# Designing a minibinder for a Cro/C1-type HTH protein

The target was a Cro/C1-type HTH domain-containing protein from Desulfonema limicola.

Target sequence: MVKFNLKKLISEQEFKEKRRISVREISEITGISKTTLSLIANSKGDYKTNSENIEKLCQYFNCTPNDLMTIVPDPPDGGEQREGEKVK

Starting binder: GKSKLEILIEALTAFLLQKGFTPEEIAKIFAEAMGSEELLRILKQGSKELDRRLDEADKTDPDYDAMEIKAAVFDDMIEVLEN

The two are predicted to dock like this:
Amino acid sequence: MVKFNLKKLISEQEFKEKRRISVREISEITGISKTTLSLIANSKGDYKTNSENIEKLCQYFNCTPNDLMTIVPDPPDGGEQREGEKVK
Amino acid sequence: GKSKLEILIEALTAFLLQKGFTPEEIAKIFAEAMGSEELLRILKQGSKELDRRLDEADKTDPDYDAMEIKAAVFDDMIEVLEN
């Protein structure tokens, strides 16, 4: 399973820029919906996203997929979870 | 106090999101059933209340993540209905 380090990356960026950075701002810059960003941020390894969103987030944070994602050994495997395709 | 309709919208939105529906799909379903104007009123009211609860909540509360997701979904639904 894949855990996303989005909250950590946001916190690190807030520290560097000395300001709050909202999901709304990230959504506006990346084009990723607020819903998708919140699901990624609060995932415990059970949320799936596509490679386009991974690319956009890595470009935004100037990081690699390894910085964004951590493989975790033991979450329950409930099968595929589809991300909605009709986001803004 | 919330109306019965407001409670139903919150519960159904959470259920549909869990089933993989997008905020756009959810907003369209509800708008066809009850009209966009009333839906917007309920969503804006709910979003404002969720923001208030999130500001007051302990971030380690197990309900915190669920409230964050719900607020984001409501905001996306509002945007769909206004654009």

All structures here were computer models, and all binding outcomes were predicted from them rather than measured.

## Around the target's K34 and T35

Round 1 tried G20D/E24Y/D76W, and predicted affinity fell. In the starting binder, D76 on helix 4 hydrogen-bonded to the backbone of the target's K34 and T35 and to the T35 side chain, while lying against K34 and forming a salt bridge with it. Binder positions 20 and 24 had no lasting contact. The variant could not be placed reliably, plausibly because tryptophan lacks the charge and compact hydrogen-bond acceptors of aspartate.

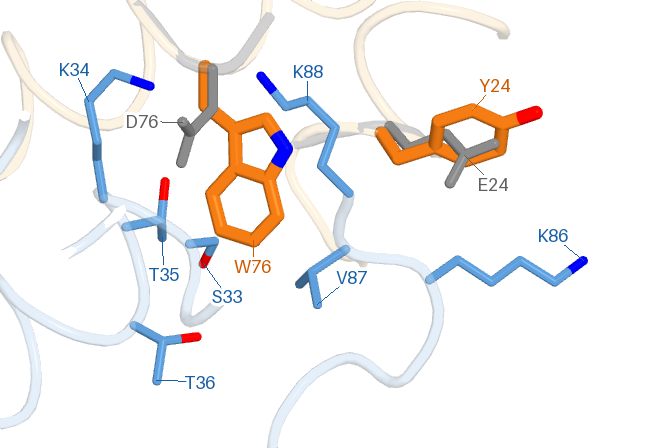
D76W and E24Y overlaid on the earlier pose near target S33, K34 and T35, with old side chains gray, new ones orange and target residues blue. Dashes in these pictures mark polar contacts in a single prediction; the text goes by what most predictions agree on, which may be fewer bonds.

Round 2, T22E/E24Y/D76L, was predicted to be harmful and also left the binding mode uncertain. The binder's T22 and E24 had made no steady contact, whereas leucine at 76 could supply none of aspartate's polar bonds. That loss was the likelier cause, although both rounds also shared E24Y. The starting design stayed in place.

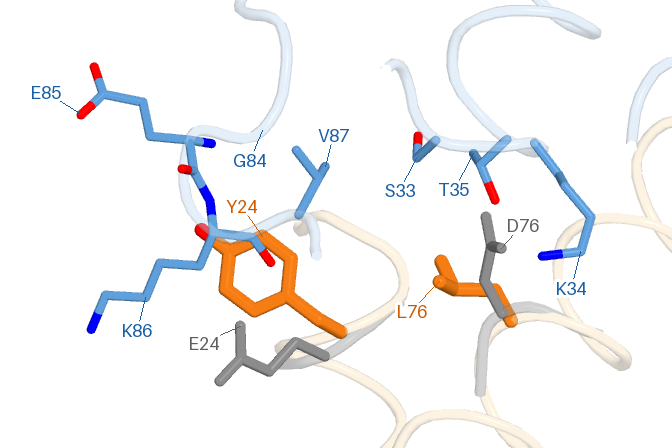
D76L and E24Y overlaid on the earlier pose, with target S33, K34 and T35.

## The start of helix 4 and the interface margins

With E6Q/D63Y/D65P in round 3, predicted affinity rose, and this became the best design so far. The binder's D65 had formed salt bridges with target K7 and K44 and rested against N42. Proline kept only the N42 contact, and the binder shifted on the target, so those bridges were evidently dispensable in this model. Proline often suits the first turn of a helix and may have steadied helix 4, but the swaps at 6 and 63, neither in steady contact, could also have contributed.

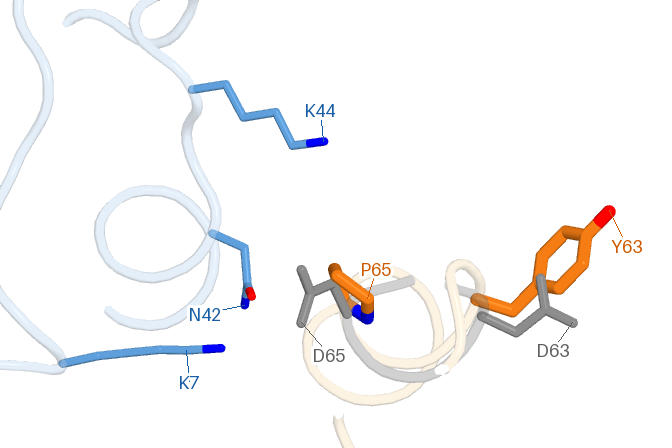
D65P and D63Y, with target K7, N42 and K44.

Round 4 added L17V/V80I, which was predicted to be advantageous and was kept. On binder helix 1, L17 had grazed the target's T35, and valine brushed L39 instead. Position 80 had no regular partner with either side chain. Such faint contacts did not explain the gain.

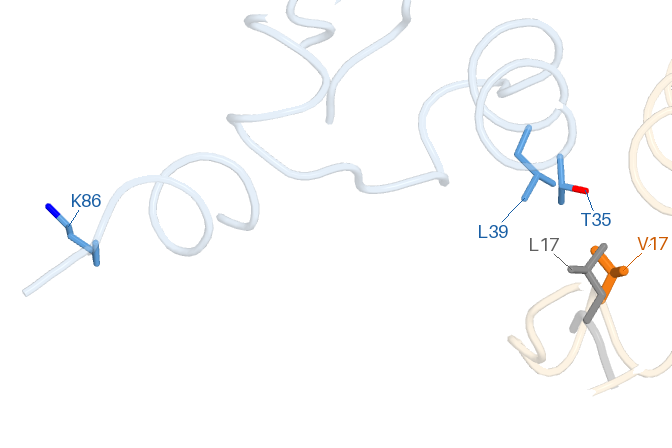
L17V, with target T35, L39 and K86.

## The acidic face of helix 4

Predicted affinity fell sharply in round 5 with E68N/D75G/E79Q. The binder's E68 had formed a salt bridge with target K7 and a hydrogen bond with N42. Further along, D75 had leaned on the target's K34, and E79 had paired with that lysine's charge. No dependable pose emerged. Neutralizing these acids probably weakened attraction to the lysines, and glycine may also have loosened the helix.

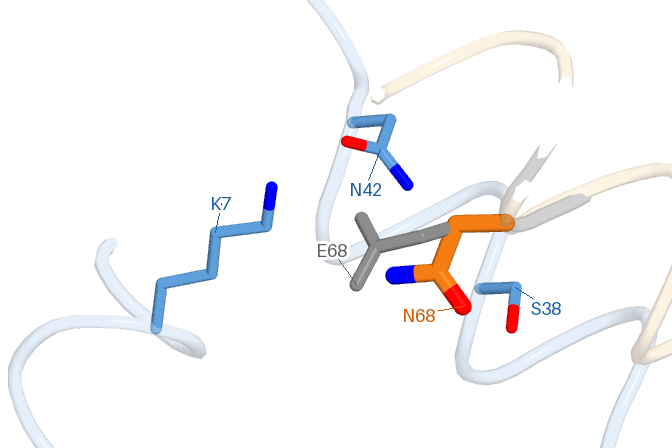
E68N overlaid on the earlier pose, with target K7, S38 and N42.

Round 6 tested A72E/D75E/D76E, predicted to be severely damaging. The binder's A72, D75 and D76 had all lain against target K34, with D76 also bonding to the target backbone, and the variant had no convincing placement. Since it kept both acids and added another, negative charge alone was apparently insufficient. Glutamate may have crowded the space at 72 or overshot the backbone at 76.

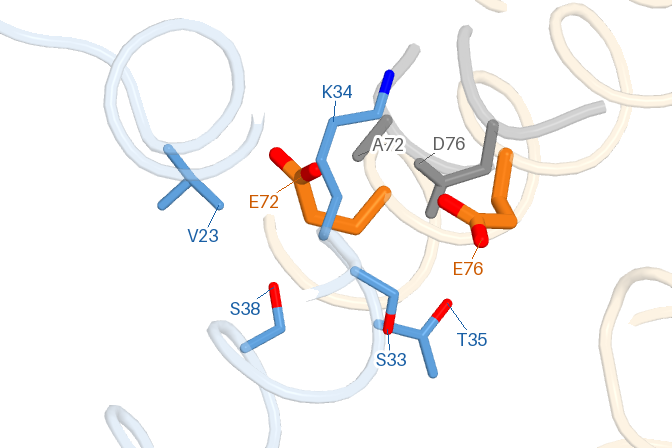
D76E and A72E, with target V23, S33, K34, T35 and S38.

## The binder's outer positions and the K7 patch

D55R/A66D/K70T, in round 7, was predicted to be helpful and was carried forward. Binder position 55 on helix 3, and 66 and 70 on helix 4, had no sustained contact with the target before or after. The swaps may have acted through the binder's own fold or charge distribution, but the contacts offered no explanation.

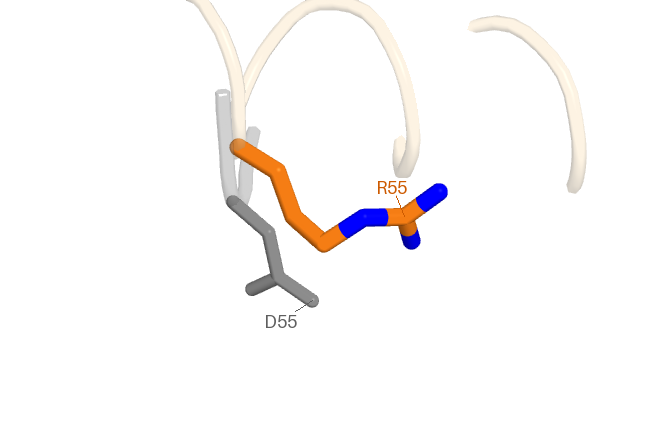
D55R, with no target residue near enough to draw.

In round 8, T22I/E25L/E68D made predicted affinity fall steeply. Aspartate at binder position 68 hydrogen-bonded to target S38 and N42 but lost glutamate's salt bridge with K7, suggesting that the shorter acid could not reach the lysine. The pose moved, a faint contact between binder position 22 and target E85 disappeared, and position 25 remained out of contact. The binder's K59 also left the like-charged target R20, but any relief was evidently too small to compensate.

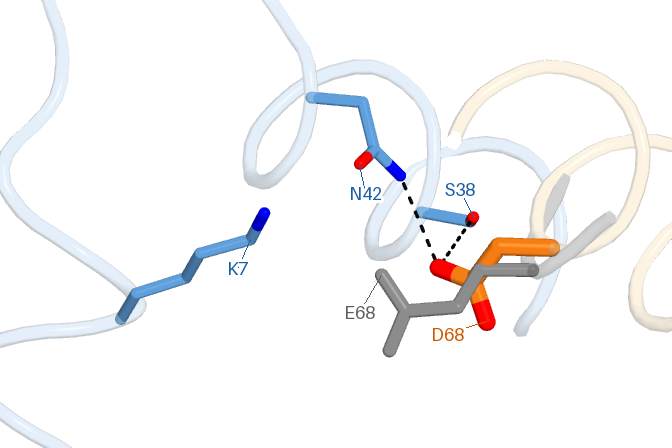
E68D, with target K7, S38 and N42.

Round 9 brought G1S/A14L/E32K, and predicted affinity rose, making this the best design so far. These binder positions, at the N-terminus and on helices 1 and 2, had no stable target contact in either form. Leucine might have improved packing within the binder, though nothing at the interface accounted for the result.

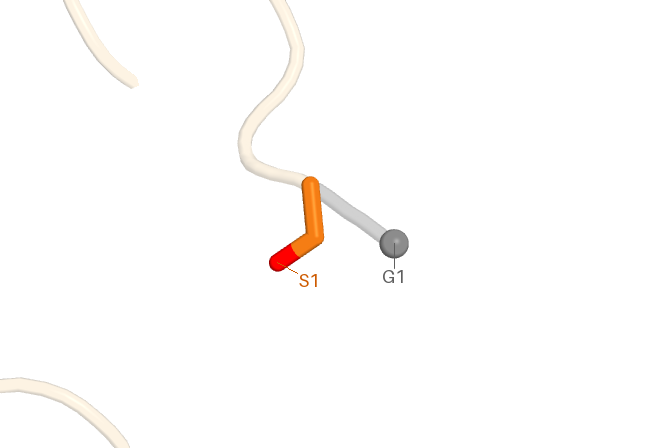
G1S, with no target residue within drawing range.

L8Y/E24G/I42V was predicted to be harmless in round 10, but with affinity expected to stay about level, it was not adopted. None of these binder positions engaged the target before or after, which fitted their tolerance of changes in size and charge.

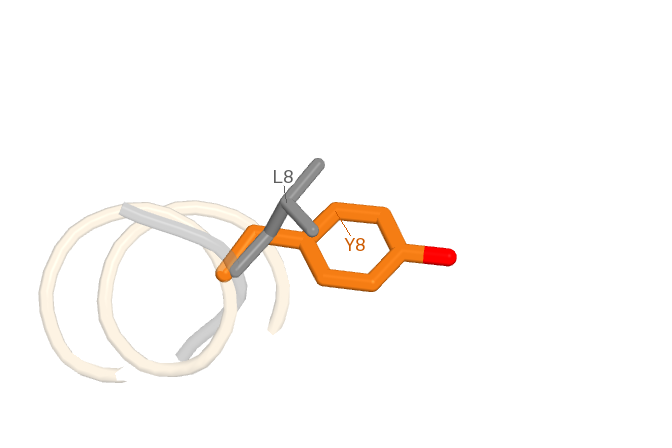
L8Y, with no target residue close enough to show.

## The middle of helix 4 and its neighbors

Round 11 made the swaps V73I/D75N, and predicted affinity fell a long way. Isoleucine at binder position 73 sat against target T35 as valine had. In the best design so far, D75 formed a salt bridge with target R24 besides touching K34, and asparagine kept only the K34 contact. New backbone hydrogen bonds linking the binder's E68 and I69 to target S38 did not make up the difference. Because asparagine is close to aspartate in size, the missing charge was the leading suspect, although extra bulk at 73 could not be excluded.

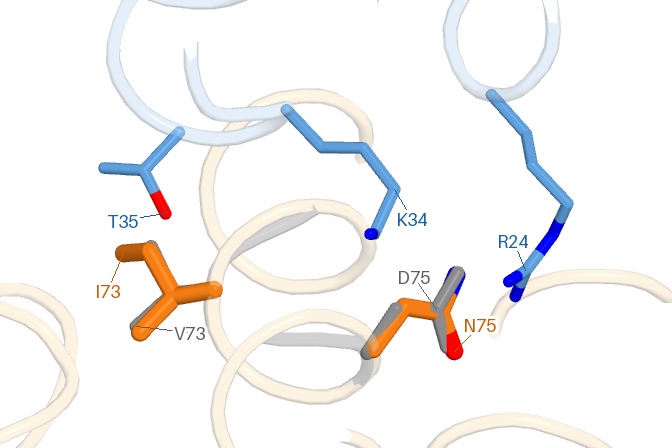
D75N and V73I, with target R24, K34 and T35.

K59P/I69M/A72R followed in round 12 and was predicted to be very harmful. The binder's I69 had nestled against target S38, L39 and N42, A72 against K34, and K59 had sat near R20. The variant found no trustworthy pose. Arginine at 72 would have put a large positive group beside the target's lysine, while flexible methionine may have filled isoleucine's place poorly. Either could have outweighed removing the like charge at 59.

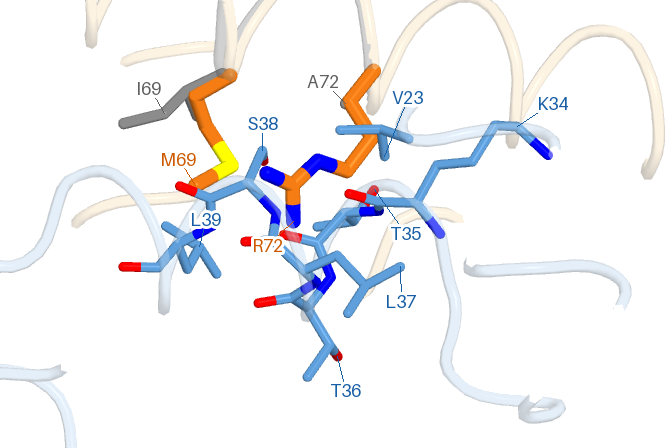
A72R and I69M overlaid on the earlier pose, with target K34, T35, S38 and L39.

For round 13, P23N/P65N/D76Q, the prediction was a large fall in affinity. The binder's P23, on helix 2, had rested on target T35, and P65 on N42. Both rigid rings were lost along with the charge at 76, and no placement was credible. Glutamine could still hydrogen-bond but could not form a salt bridge with target K34. Together with the tryptophan, leucine and glutamate variants, this suggested that the site needed a side chain both short and acidic, though position 76 was never changed alone.

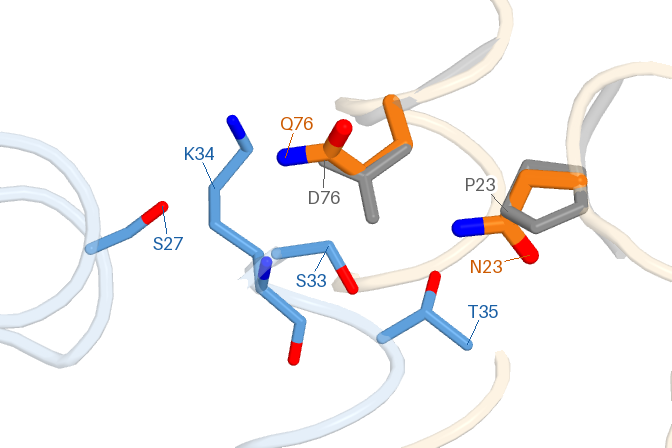
D76Q and P23N overlaid on the earlier pose, with target S33, K34 and T35.

## The supporting helices and the ends of the binding face

Round 14, I7A/A33E/T60S, was predicted to be tolerated, with essentially no change in affinity, and was not carried forward. These binder positions, on helices 1 and 2 and in a loop, made no persistent target contact with old or new side chains, consistent with the neutral result.

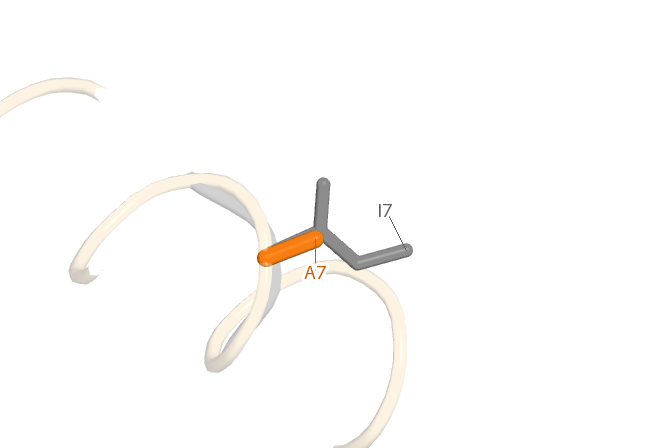
I7A, with the old binder overlaid on the new pose and no target residue near enough to draw.

Predicted affinity fell heavily with V17M/E68L in round 15. The binder's V17 had only skimmed target T35 and L39, while E68 bonded to K7 and N42. The variant's position was unresolved. Leucine could make neither polar bond, making it the more probable cause, although methionine may have crowded the edge of the interface.

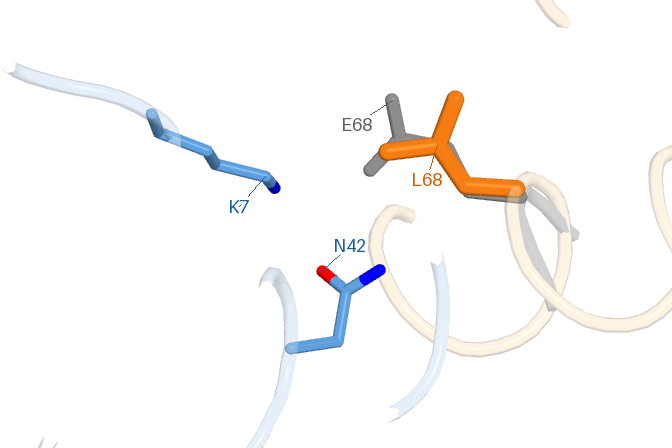
E68L overlaid on the earlier pose, with target K7 and N42.

Round 16 tried E68N/A72V/E79R, which was predicted to be highly damaging and gave no reliable complex. Asparagine removed the binder charge that had paired with target K7. Valine added branched bulk where alanine had met target K34, and arginine at 79 replaced a salt bridge to that lysine with potential repulsion. Each was a plausible liability, and their effects could not be separated.

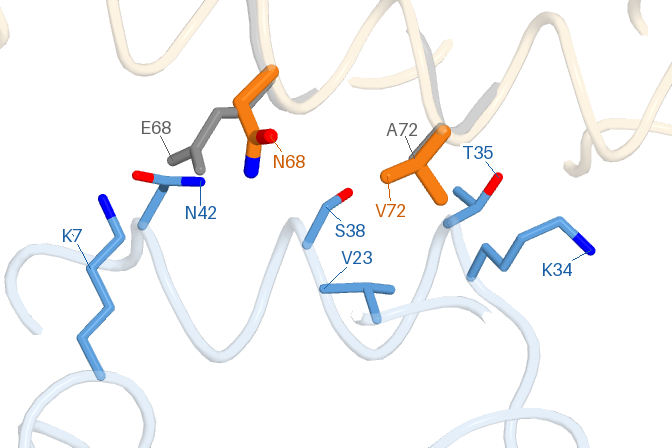
E68N and A72V overlaid on the earlier pose, with target K7, K34, S38 and N42.

## The complete interface

The best design overall came from round 9 and combined the swaps of rounds 3, 4, 7 and 9. Its predicted affinity was far above that of the start, and its interface was modeled with confidence.

Final binder: SKSKLQILIEALTLFLVQKGFTPEEIAKIFAKAMGSEELLRILKQGSKELDRRLREADKTDPYYPDMEITAAVFDDMIEILEN

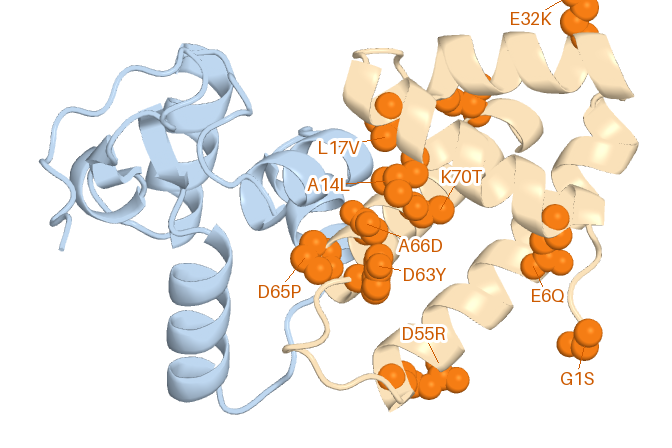
The whole final complex, with the target pale blue, the binder pale orange and side chains that differ from the start as orange spheres.

The predictions favored a binder whose helix 4 presented acids of the right length to the target's basic residues. These were a long glutamate at 68 for target K7 and N42, aspartate at 75 for R24, a short aspartate at 76 for K34, T35 and their backbone, and glutamate at 79 for K34. Compact nonpolar side chains completed the face, with binder P65 on target N42, I69 on S38, L39 and N42, A72 on K34, and both V73 and P23 on T35.

Because swaps always came in groups, each preference remained an inference. The predicted gains came from the start of helix 4, the margins and positions outside the interface. What the models argued for avoiding was neutralizing the acids at 68, 75, 76 and 79, shortening 68, lengthening 76, enlarging 72, or placing positive charge opposite the target's K34.